The target is a PepSY domain-containing protein from unclassified Hyphomicrobiales: MQTQCATVFMMCAVSLAGFPDSSIAQQETCLSSNETREAVADKRAISPTAALRAARTSASGETLRARLCVHNGDLIYWVTLLTRSGKVGRVMVNAADGQVLEVR

The starting binder is a 126-residue nanobody: QVQLQESGGGLVQAGGSLRLSCAASGSISRILVTGWYRQAPGKEREFVAGILRSGKTIYADSVKGRFTISRDNAKNTVYLQMNSLKPEDTAVYYCAVLLGPDDSDPSPYRLDNFYWGQGTQVTVSS

The two are predicted to dock like this:
Amino acid sequence: MQTQCATVFMMCAVSLAGFPDSSIAQQETCLSSNETREAVADKRAISPTAALRAARTSASGETLRARLCVHNGDLIYWVTLLTRSGKVGRVMVNAADGQVLEVR
Amino acid sequence: QVQLQESGGGLVQAGGSLRLSCAASGSISRILVTGWYRQAPGKEREFVAGILRSGKTIYADSVKGRFTISRDNAKNTVYLQMNSLKPEDTAVYYCAVLLGPDDSDPSPYRLDNFYWGQGTQVTVSS
């Protein structure tokens, strides 16, 4: 049990030391308006308007903007919305097919 | 960067009216929403009203029918007309804008941020 605790500490230390900030937070980058227009023209992404419509079906509030980004190697839209209480909400939409992936 | 100048606060008797103004300058093309929030002593800041870039308006339930938000695009100014004022409307009123990131900024972590004015006091006496 104590030898497994030391091994678990090594595994936990590897888990704790190696993972939390570097792998997730640094894999998103967003496209400019010009790059977004190119991606839509190339049919690599649905239009921002379509992303706004998709977000409205899954979240309450007023949609404000869709921003095309790379998330874990895939194109997605982050849709920003204003809730009825005046708070900012976010919806992740798959840019290829308009599927809502996450509501925050 | 955006700069906000509020005006129009003051003291008014219950049932009276005031018009607040919020003039914006700087990076105004990036404004997604302009809104009014208020904070009474000992209370959390609460949403009052907002106007979207599209012109659509949103109101808190407590002010619907009494307050009207509007925008003059030529002056880059947003107004809050406050009618039928009640003592419970007494607060510091803050103009705020939700500002989108610069188009060239690739970072998702600076998606959208509120920027706040300095506030204007509204006091409604009974």
């Amino acid at each position: 049990m104590q030898t497994q605790c030391a091994t678990v500490f090594m595994m936990c230390a590897v888990s704790l030391a190696g993972f939390p900030d570097s792998s997730i937070a640094q894999q998103e980058t967003c496209l400019s308006s010009n790059e977004t227009r190119e991606a839509v023209a190339d049919k690599r992404a649905i239009s921002p308007t379509a992303a706004l419509r998709a977000a409205r079906t899954s979240a309450s509030g007023e949609t404000l903007r869709a921003r095309l980004c790379v998330h874990n190697g895939d194109l997605i839209y982050w849709v920003t919305l204003l809730t009825r209480s005046g708070k900012v909400g976010r919806v992740m939409v798959n840019a290829a097919d308009g599927q809502v992936l996450e509501v925050r | 960067q955006v700069q906000l100048q509020e005006s129009g606060g003051g003291l008014v008797q219950a049932g009276g009216s005031l018009r607040l103004s919020c003039a914006a300058s700087g990076s105004i093309s990036r404004i997604l929403v302009t809104g009014w929030y208020r904070q009474a002593p000992g209370k959390e800041r609460e949403f009052v009203a907002g106007i979207l870039r599209s012109g659509k308006t949103i109101y808190a339930d407590s002010v619907k029918g009494r307050f009207t938000i509007s925008r003059d695009n030529a002056k880059n100014t947003v107004y809050l007309q406050m009618n039928s004022l009640k003592p419970e409307d007494t607060a510091v009123y803050y103009c705020a804008v939700l500002l989108g990131p610069d188009d060239s900024d690739p970072s998702p972590y600076r998606l959208d941020n509120f920027y706040w004015g300095q506030g204007t006091q509204v006091t409604v006496s009974s």

The site centres on target strands carrying hydrophobic residues (Leu64, Trp78, Leu82, Val88), a group of arginines (Arg65, Arg67, Arg90), Glu62 and Thr80. Beside them, a loop through Glu28 and Cys30 leads into a helix at Ser33. Numbering runs sequentially along each chain and follows no antibody scheme.

Every structure and effect on binding described here comes from computation, not experiment. Each round makes substitutions in the incumbent, the best binder so far.

## Round 1: Position 58

With p.Ile58Tyr introduced in CDR2, the predicted verdict is impaired binding. Ile58 rests against target Glu62 and Leu82. Tyrosine adds a hydrogen bond to Glu62 but gives up Leu82, suggesting that the polar gain does not repay the hydrophobic loss.

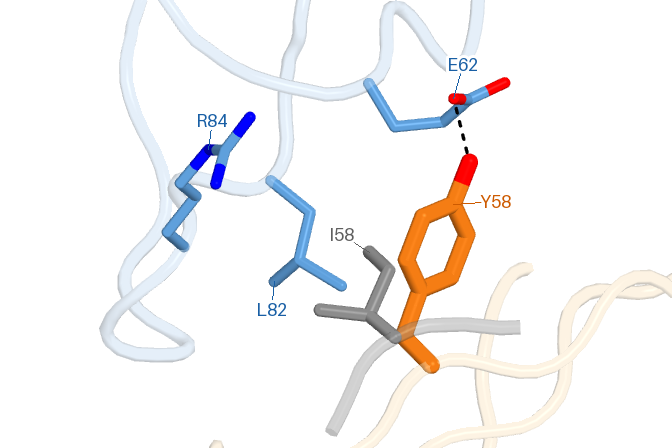
p.Ile58Tyr, with the old side chain in gray, the new one in orange, and target Glu62, Leu82 and Arg84 in blue. Dashes in these pictures mark polar contacts in a single prediction; the text goes by what most predictions agree on, which may be fewer bonds.

## Round 2: Position 112

Next is p.Asp112Glu in CDR3. Computed verdict: neutral, so aspartate stays. The longer acid keeps the hydrogen bond to target Thr80 and moves its salt bridge from target Arg65 to Arg90. This looks like an even trade, despite some lost packing elsewhere.

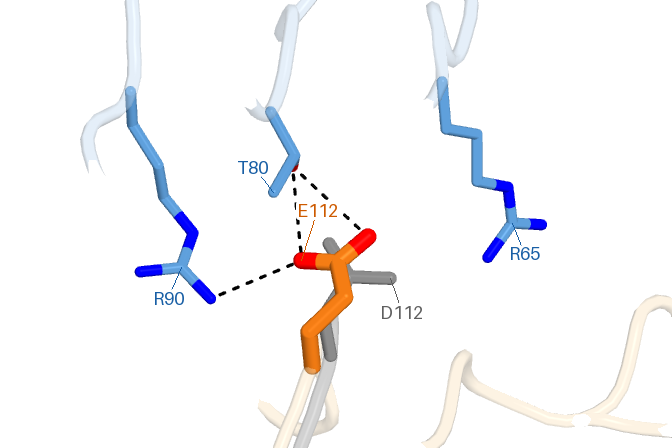
p.Asp112Glu with target Arg65, Thr80 and Arg90.

## Round 3: Position 103

The expected effect of p.Asp103Lys in CDR3 is weaker binding. Aspartate lies against target Ser32 and Ser33, hydrogen bonding to the latter's side chain and backbone. Lysine finds no lasting partner, plausibly because it cannot accept hydrogen bonds at the start of this helix as a carboxylate can.

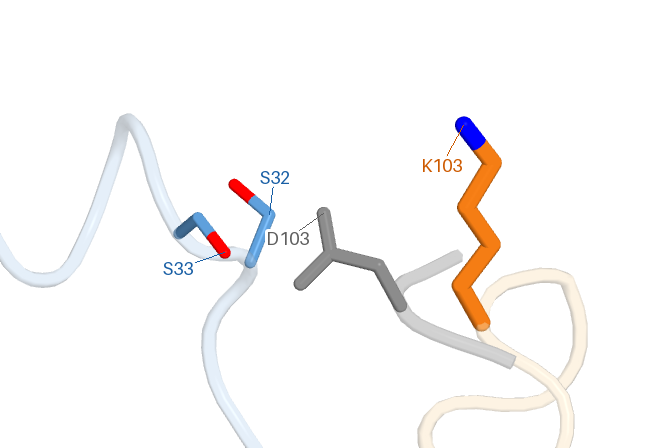
p.Asp103Lys with target Ser32 and Ser33.

## Round 4: Position 56

As modelled, p.Lys56Ser in CDR2 leaves the stability of the complex about unchanged. Lysine forms a salt bridge with target Glu62, while serine makes no consistent contact, so the bridge seems to contribute little. The starting design remains the incumbent.

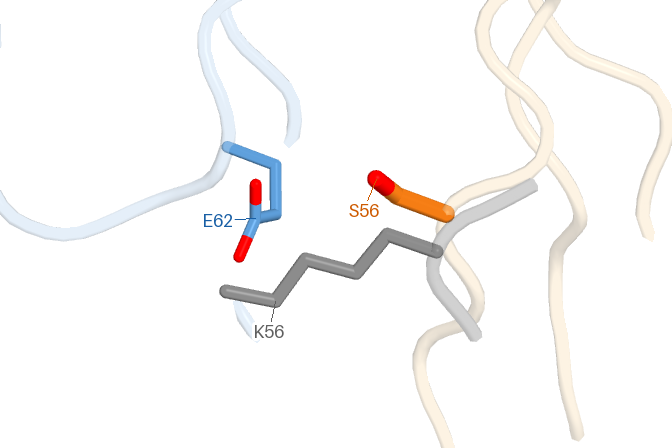
p.Lys56Ser with target Glu62.

## Round 5: Positions 52 and 100

If the binder acquires p.Leu52Met in CDR2 and p.Gly100Tyr in CDR3, the complex is predicted to be less stable. Methionine keeps leucine's contact with target Leu64 and adds Glu62. Tyrosine leans on target Arg65, which glycine only grazes. These added contacts do not explain the loss, and neither substitution can be singled out.

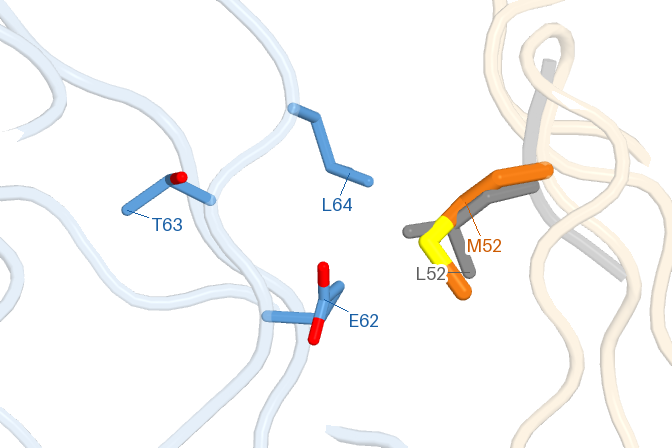
p.Leu52Met with target Glu62, Thr63 and Leu64.

## Round 6: Positions 32 and 52

With p.Leu32Val in CDR1 and p.Leu52Trp in CDR2, the binder is predicted to bind far less tightly. In the incumbent, Leu32 meets target Arg65 and Leu52 meets target Leu64. The variant cannot be placed reliably on the target. Valine may fall short or tryptophan may crowd the site, but their effects cannot be separated.

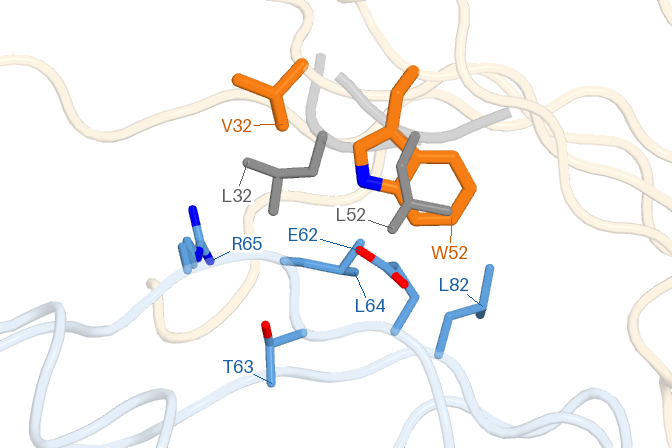
p.Leu32Val and p.Leu52Trp with target Glu62, Leu64, Arg65 and Leu82.

## Round 7: Position 111

When p.Leu111Pro is introduced in CDR3, the predicted verdict is improved binding. Both residues sit against target Arg90, and binder Asp61 loses its salt bridge to target Arg84, so the contacts offer no clear explanation. Proline may steady the loop in a useful shape. Pro111 is carried forward.

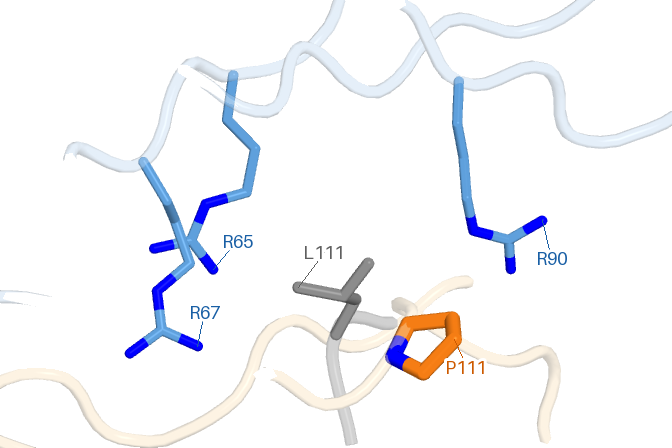
p.Leu111Pro with target Arg65, Arg67 and Arg90.

## Round 8: Position 98

Next is p.Leu98Ser in CDR3. Computed verdict: a large loss. Leucine makes a hydrophobic contact with target Val88, whereas the serine variant has no dependable binding arrangement. A small polar side chain probably cannot cover this nonpolar patch.

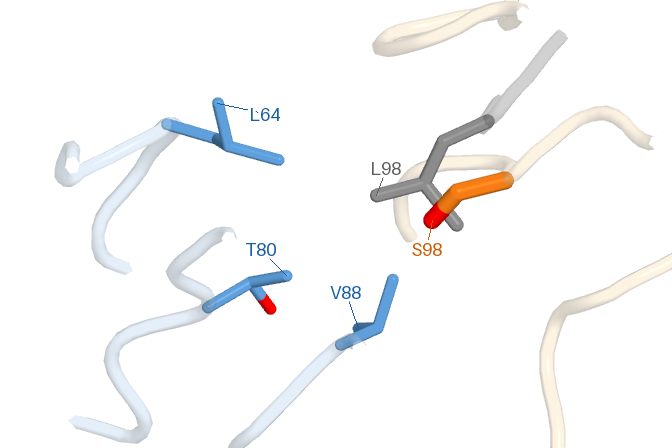
p.Leu98Ser with target Leu64, Thr80 and Val88.

## Round 9: Position 33

The expected effect of p.Val33Phe in CDR1 is stronger binding. Both side chains contact target Leu82, but the larger ring may fill the space beside it better. Elsewhere, binder Asp61 regains its bridge to target Arg84, and the backbone of binder Arg110 gains a hydrogen bond to target Arg67. Phe33 joins Pro111 in the incumbent.

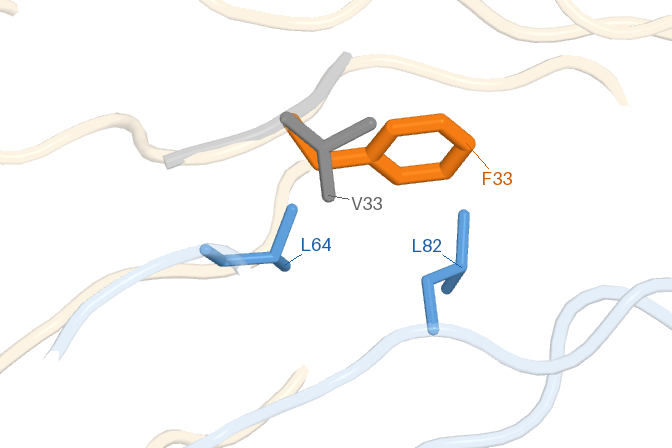
p.Val33Phe with target Leu64 and Leu82.

## Round 10: Positions 109 and 112

As modelled, p.Tyr109Thr and p.Asp112Tyr, both in CDR3, greatly destabilize the complex. Tyr109 lies across target Glu28, Cys30 and Trp78, with a main-chain hydrogen bond to Glu28, while threonine only brushes Glu28 and Arg90. Tyr112 rests on target Arg90 but lacks aspartate's salt bridge to Arg65 and hydrogen bonds to Thr80 and Arg90.

Backbone hydrogen bonds also shift along CDR3. Losing the broad aromatic contact is a plausible cause, though the pairing prevents a firm conclusion.

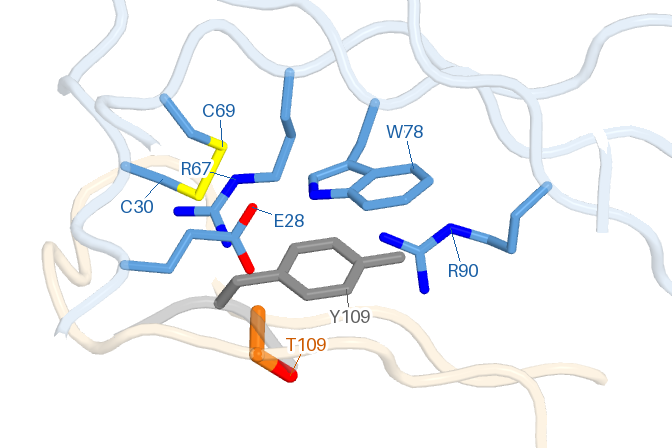
p.Tyr109Thr with target Glu28, Cys30, Trp78 and Arg90.

## Round 11: Positions 52 and 98

If the binder acquires p.Leu52Trp and p.Leu98Phe, the complex is predicted to be far less stable. The incumbent's Leu52 touches target Glu62 and Leu64, and its Leu98 touches target Val88. With both enlarged, no trustworthy placement emerges. Crowding by Trp52 would fit round 6 as well, but it is never tested alone.

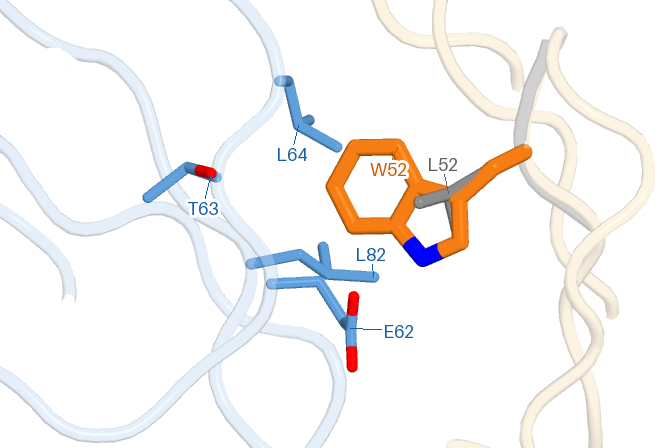
p.Leu52Trp, with the variant laid onto the earlier design's pose, beside target Glu62, Thr63, Leu64 and Leu82.

## Round 12: Position 111

With p.Pro111Asp, the binder is predicted to bind less tightly. Proline sits against target Arg90, while aspartate hardly reaches it and forms no salt bridge despite the opposite charge. Binder Asp61 and Asp103 also lose bridges to target Arg84 and Arg65, respectively, as other CDR3 contacts rearrange. This fits the idea that proline helps shape the loop.

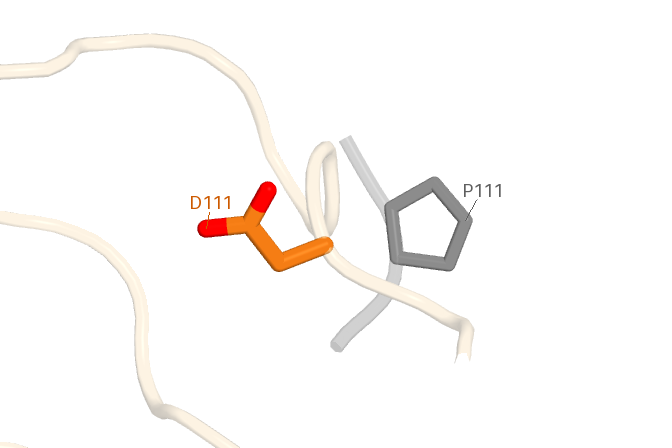
p.Pro111Asp, with the old binder laid onto the new pose.

## Round 13: Positions 101 and 105

When p.Pro101Asp and p.Asp105Lys are introduced in CDR3, the predicted verdict is improved binding. Pro101 only skims target Arg65 and Arg67, and Asp105 only skims target Ser32. Now Asp101 forms a salt bridge with Arg67 and hydrogen bonds through its backbone to Arg65. The Lys105 backbone and binder Ser107 also hydrogen bond to Arg67.

This network seems to outweigh contacts lost by binder Ile58, Asp61 and Asp103. Both substitutions are carried forward, and neither can take sole credit.

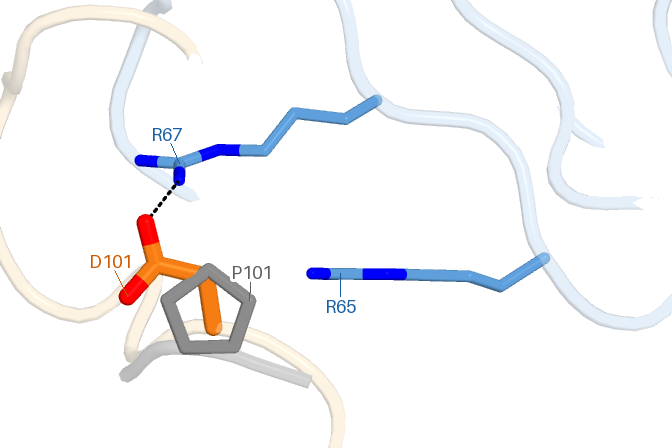
p.Pro101Asp with target Arg65 and Arg67.

## Round 14: Position 112

Next is p.Asp112Ser. Computed verdict: neutral. Serine gives up the salt bridge to target Arg65 and the hydrogen bond to Thr80, keeping only glancing contact with Thr80 and Val88. Binder Asp103 picks up a bridge to Arg65, which may compensate. The incumbent keeps Asp112.

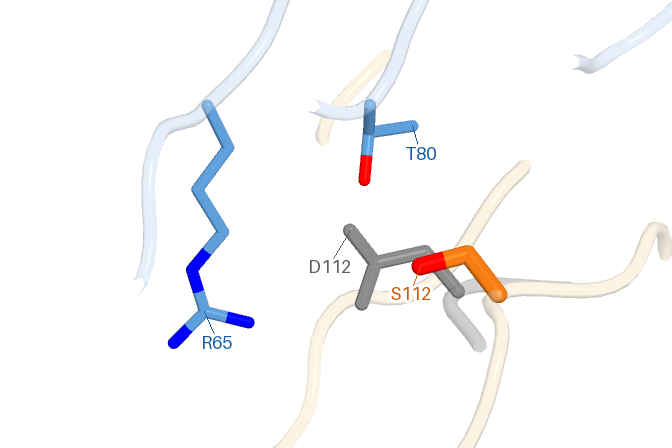
p.Asp112Ser with target Arg65 and Thr80.

## Round 15: Position 33

The expected effect of p.Phe33Trp is much weaker binding. Tryptophan contacts target Leu82 just as phenylalanine does, so the contacts alone do not account for the drop. Its double ring may be too bulky for the space.

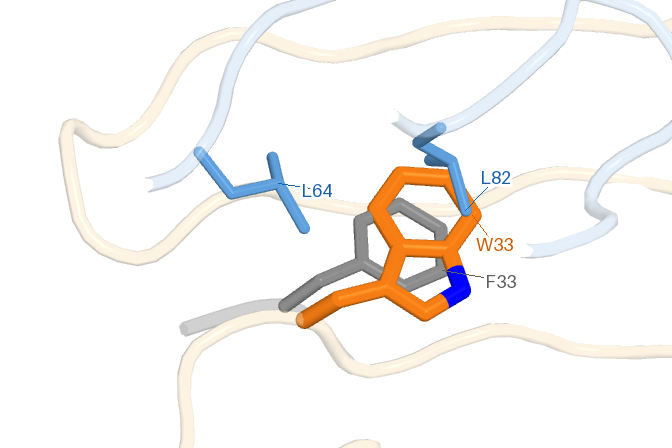
p.Phe33Trp with target Leu64 and Leu82.

## Round 16: Position 105

With p.Lys105Arg, the binder is predicted to bind about as tightly as before. Both residues hydrogen bond to target Arg67 through their backbone, which may be why swapping one long, positive side chain for another matters little. Lys105 stays.

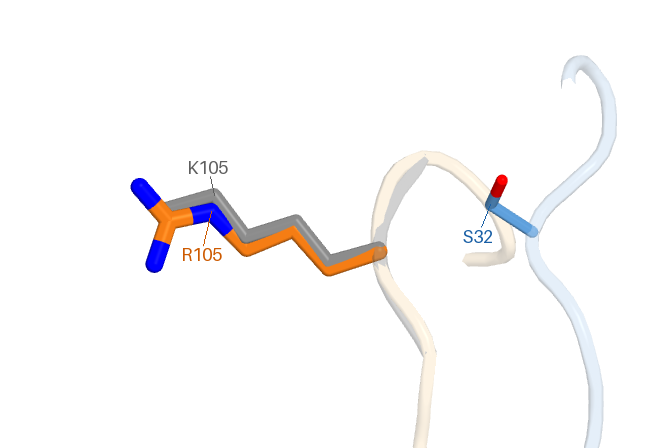
p.Lys105Arg with target Ser32.

## Round 17: Position 33

If the binder acquires p.Phe33Met, the modelled complex is about as stable as before. Methionine keeps the contact with target Leu82, so an aromatic ring appears unnecessary. The position seems to suit a hydrophobic side chain larger than valine and smaller than tryptophan. Phe33 stays.

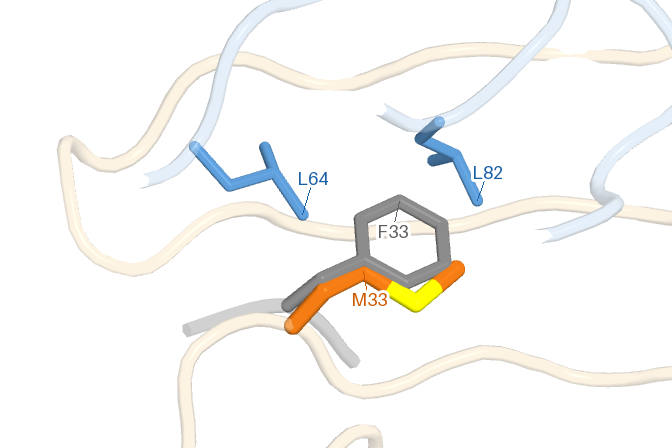
p.Phe33Met with target Leu64 and Leu82.

## Round 18: Positions 58 and 103

With p.Ile58Thr and p.Asp103Ile, the binder is predicted to bind far less tightly. In the incumbent, Ile58 only grazes target Glu62 and Leu82, while Asp103 shares a main-chain hydrogen bond with target Ser33 and lies against Arg67. The variant has no reliable placement. Isoleucine may suit those polar surroundings poorly, though Thr58 could also contribute.

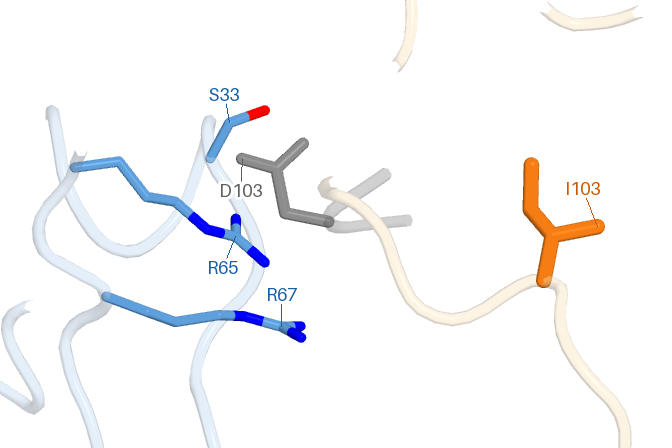
p.Asp103Ile, with the variant laid onto the earlier design's pose, beside target Ser33, Arg65 and Arg67.

## What this target wants

The best design is the incumbent from round 13, carrying p.Val33Phe, p.Pro101Asp, p.Asp105Lys and p.Leu111Pro. Its interface is modelled with confidence, and its predicted binding is far better than that of the starting design.

Its sequence is: QVQLQESGGGLVQAGGSLRLSCAASGSISRILFTGWYRQAPGKEREFVAGILRSGKTIYADSVKGRFTISRDNAKNTVYLQMNSLKPEDTAVYYCAVLLGDDDSKPSPYRPDNFYWGQGTQVTVSS

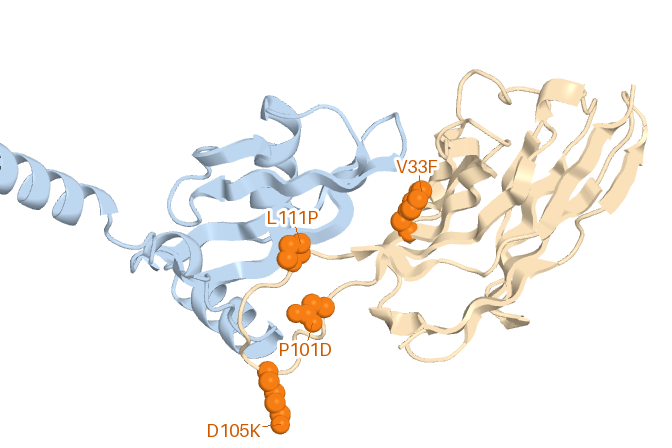
The whole final complex, with the target in pale blue, the binder in pale orange, and side chains that differ from the start as orange spheres.

The predictions favor well-sized hydrophobic side chains over the target's strands: phenylalanine or methionine at binder position 33 against target Leu82, and leucine at 98 against target Val88. They also favor keeping binder Ile58 and Leu52, although Leu52 is only ever changed in pairs. Binder Tyr37, Phe47 and Phe114 add contacts from target Ser85 to Val88, but go untested.

In CDR3, they favor proline at 111 beside target Arg90, Asp101 together with Lys105 or Arg105 around target Arg65 and Arg67, and aspartate at 103 near target Ser33. Binder Tyr109, spread over target Glu28, Cys30, Trp78 and Arg90, looks worth keeping, again on paired evidence. The salt bridges from binder Lys56 and Asp112 each appear dispensable.

The predictions argue against tryptophan at binder position 33, tyrosine at 58, serine at 98, lysine at 103 and aspartate at 111, and less directly against tryptophan at 52. Overall, they favor hydrophobic side chains that fit without crowding, and a CDR3 that offers acids and backbone hydrogen bonds to the target's arginines.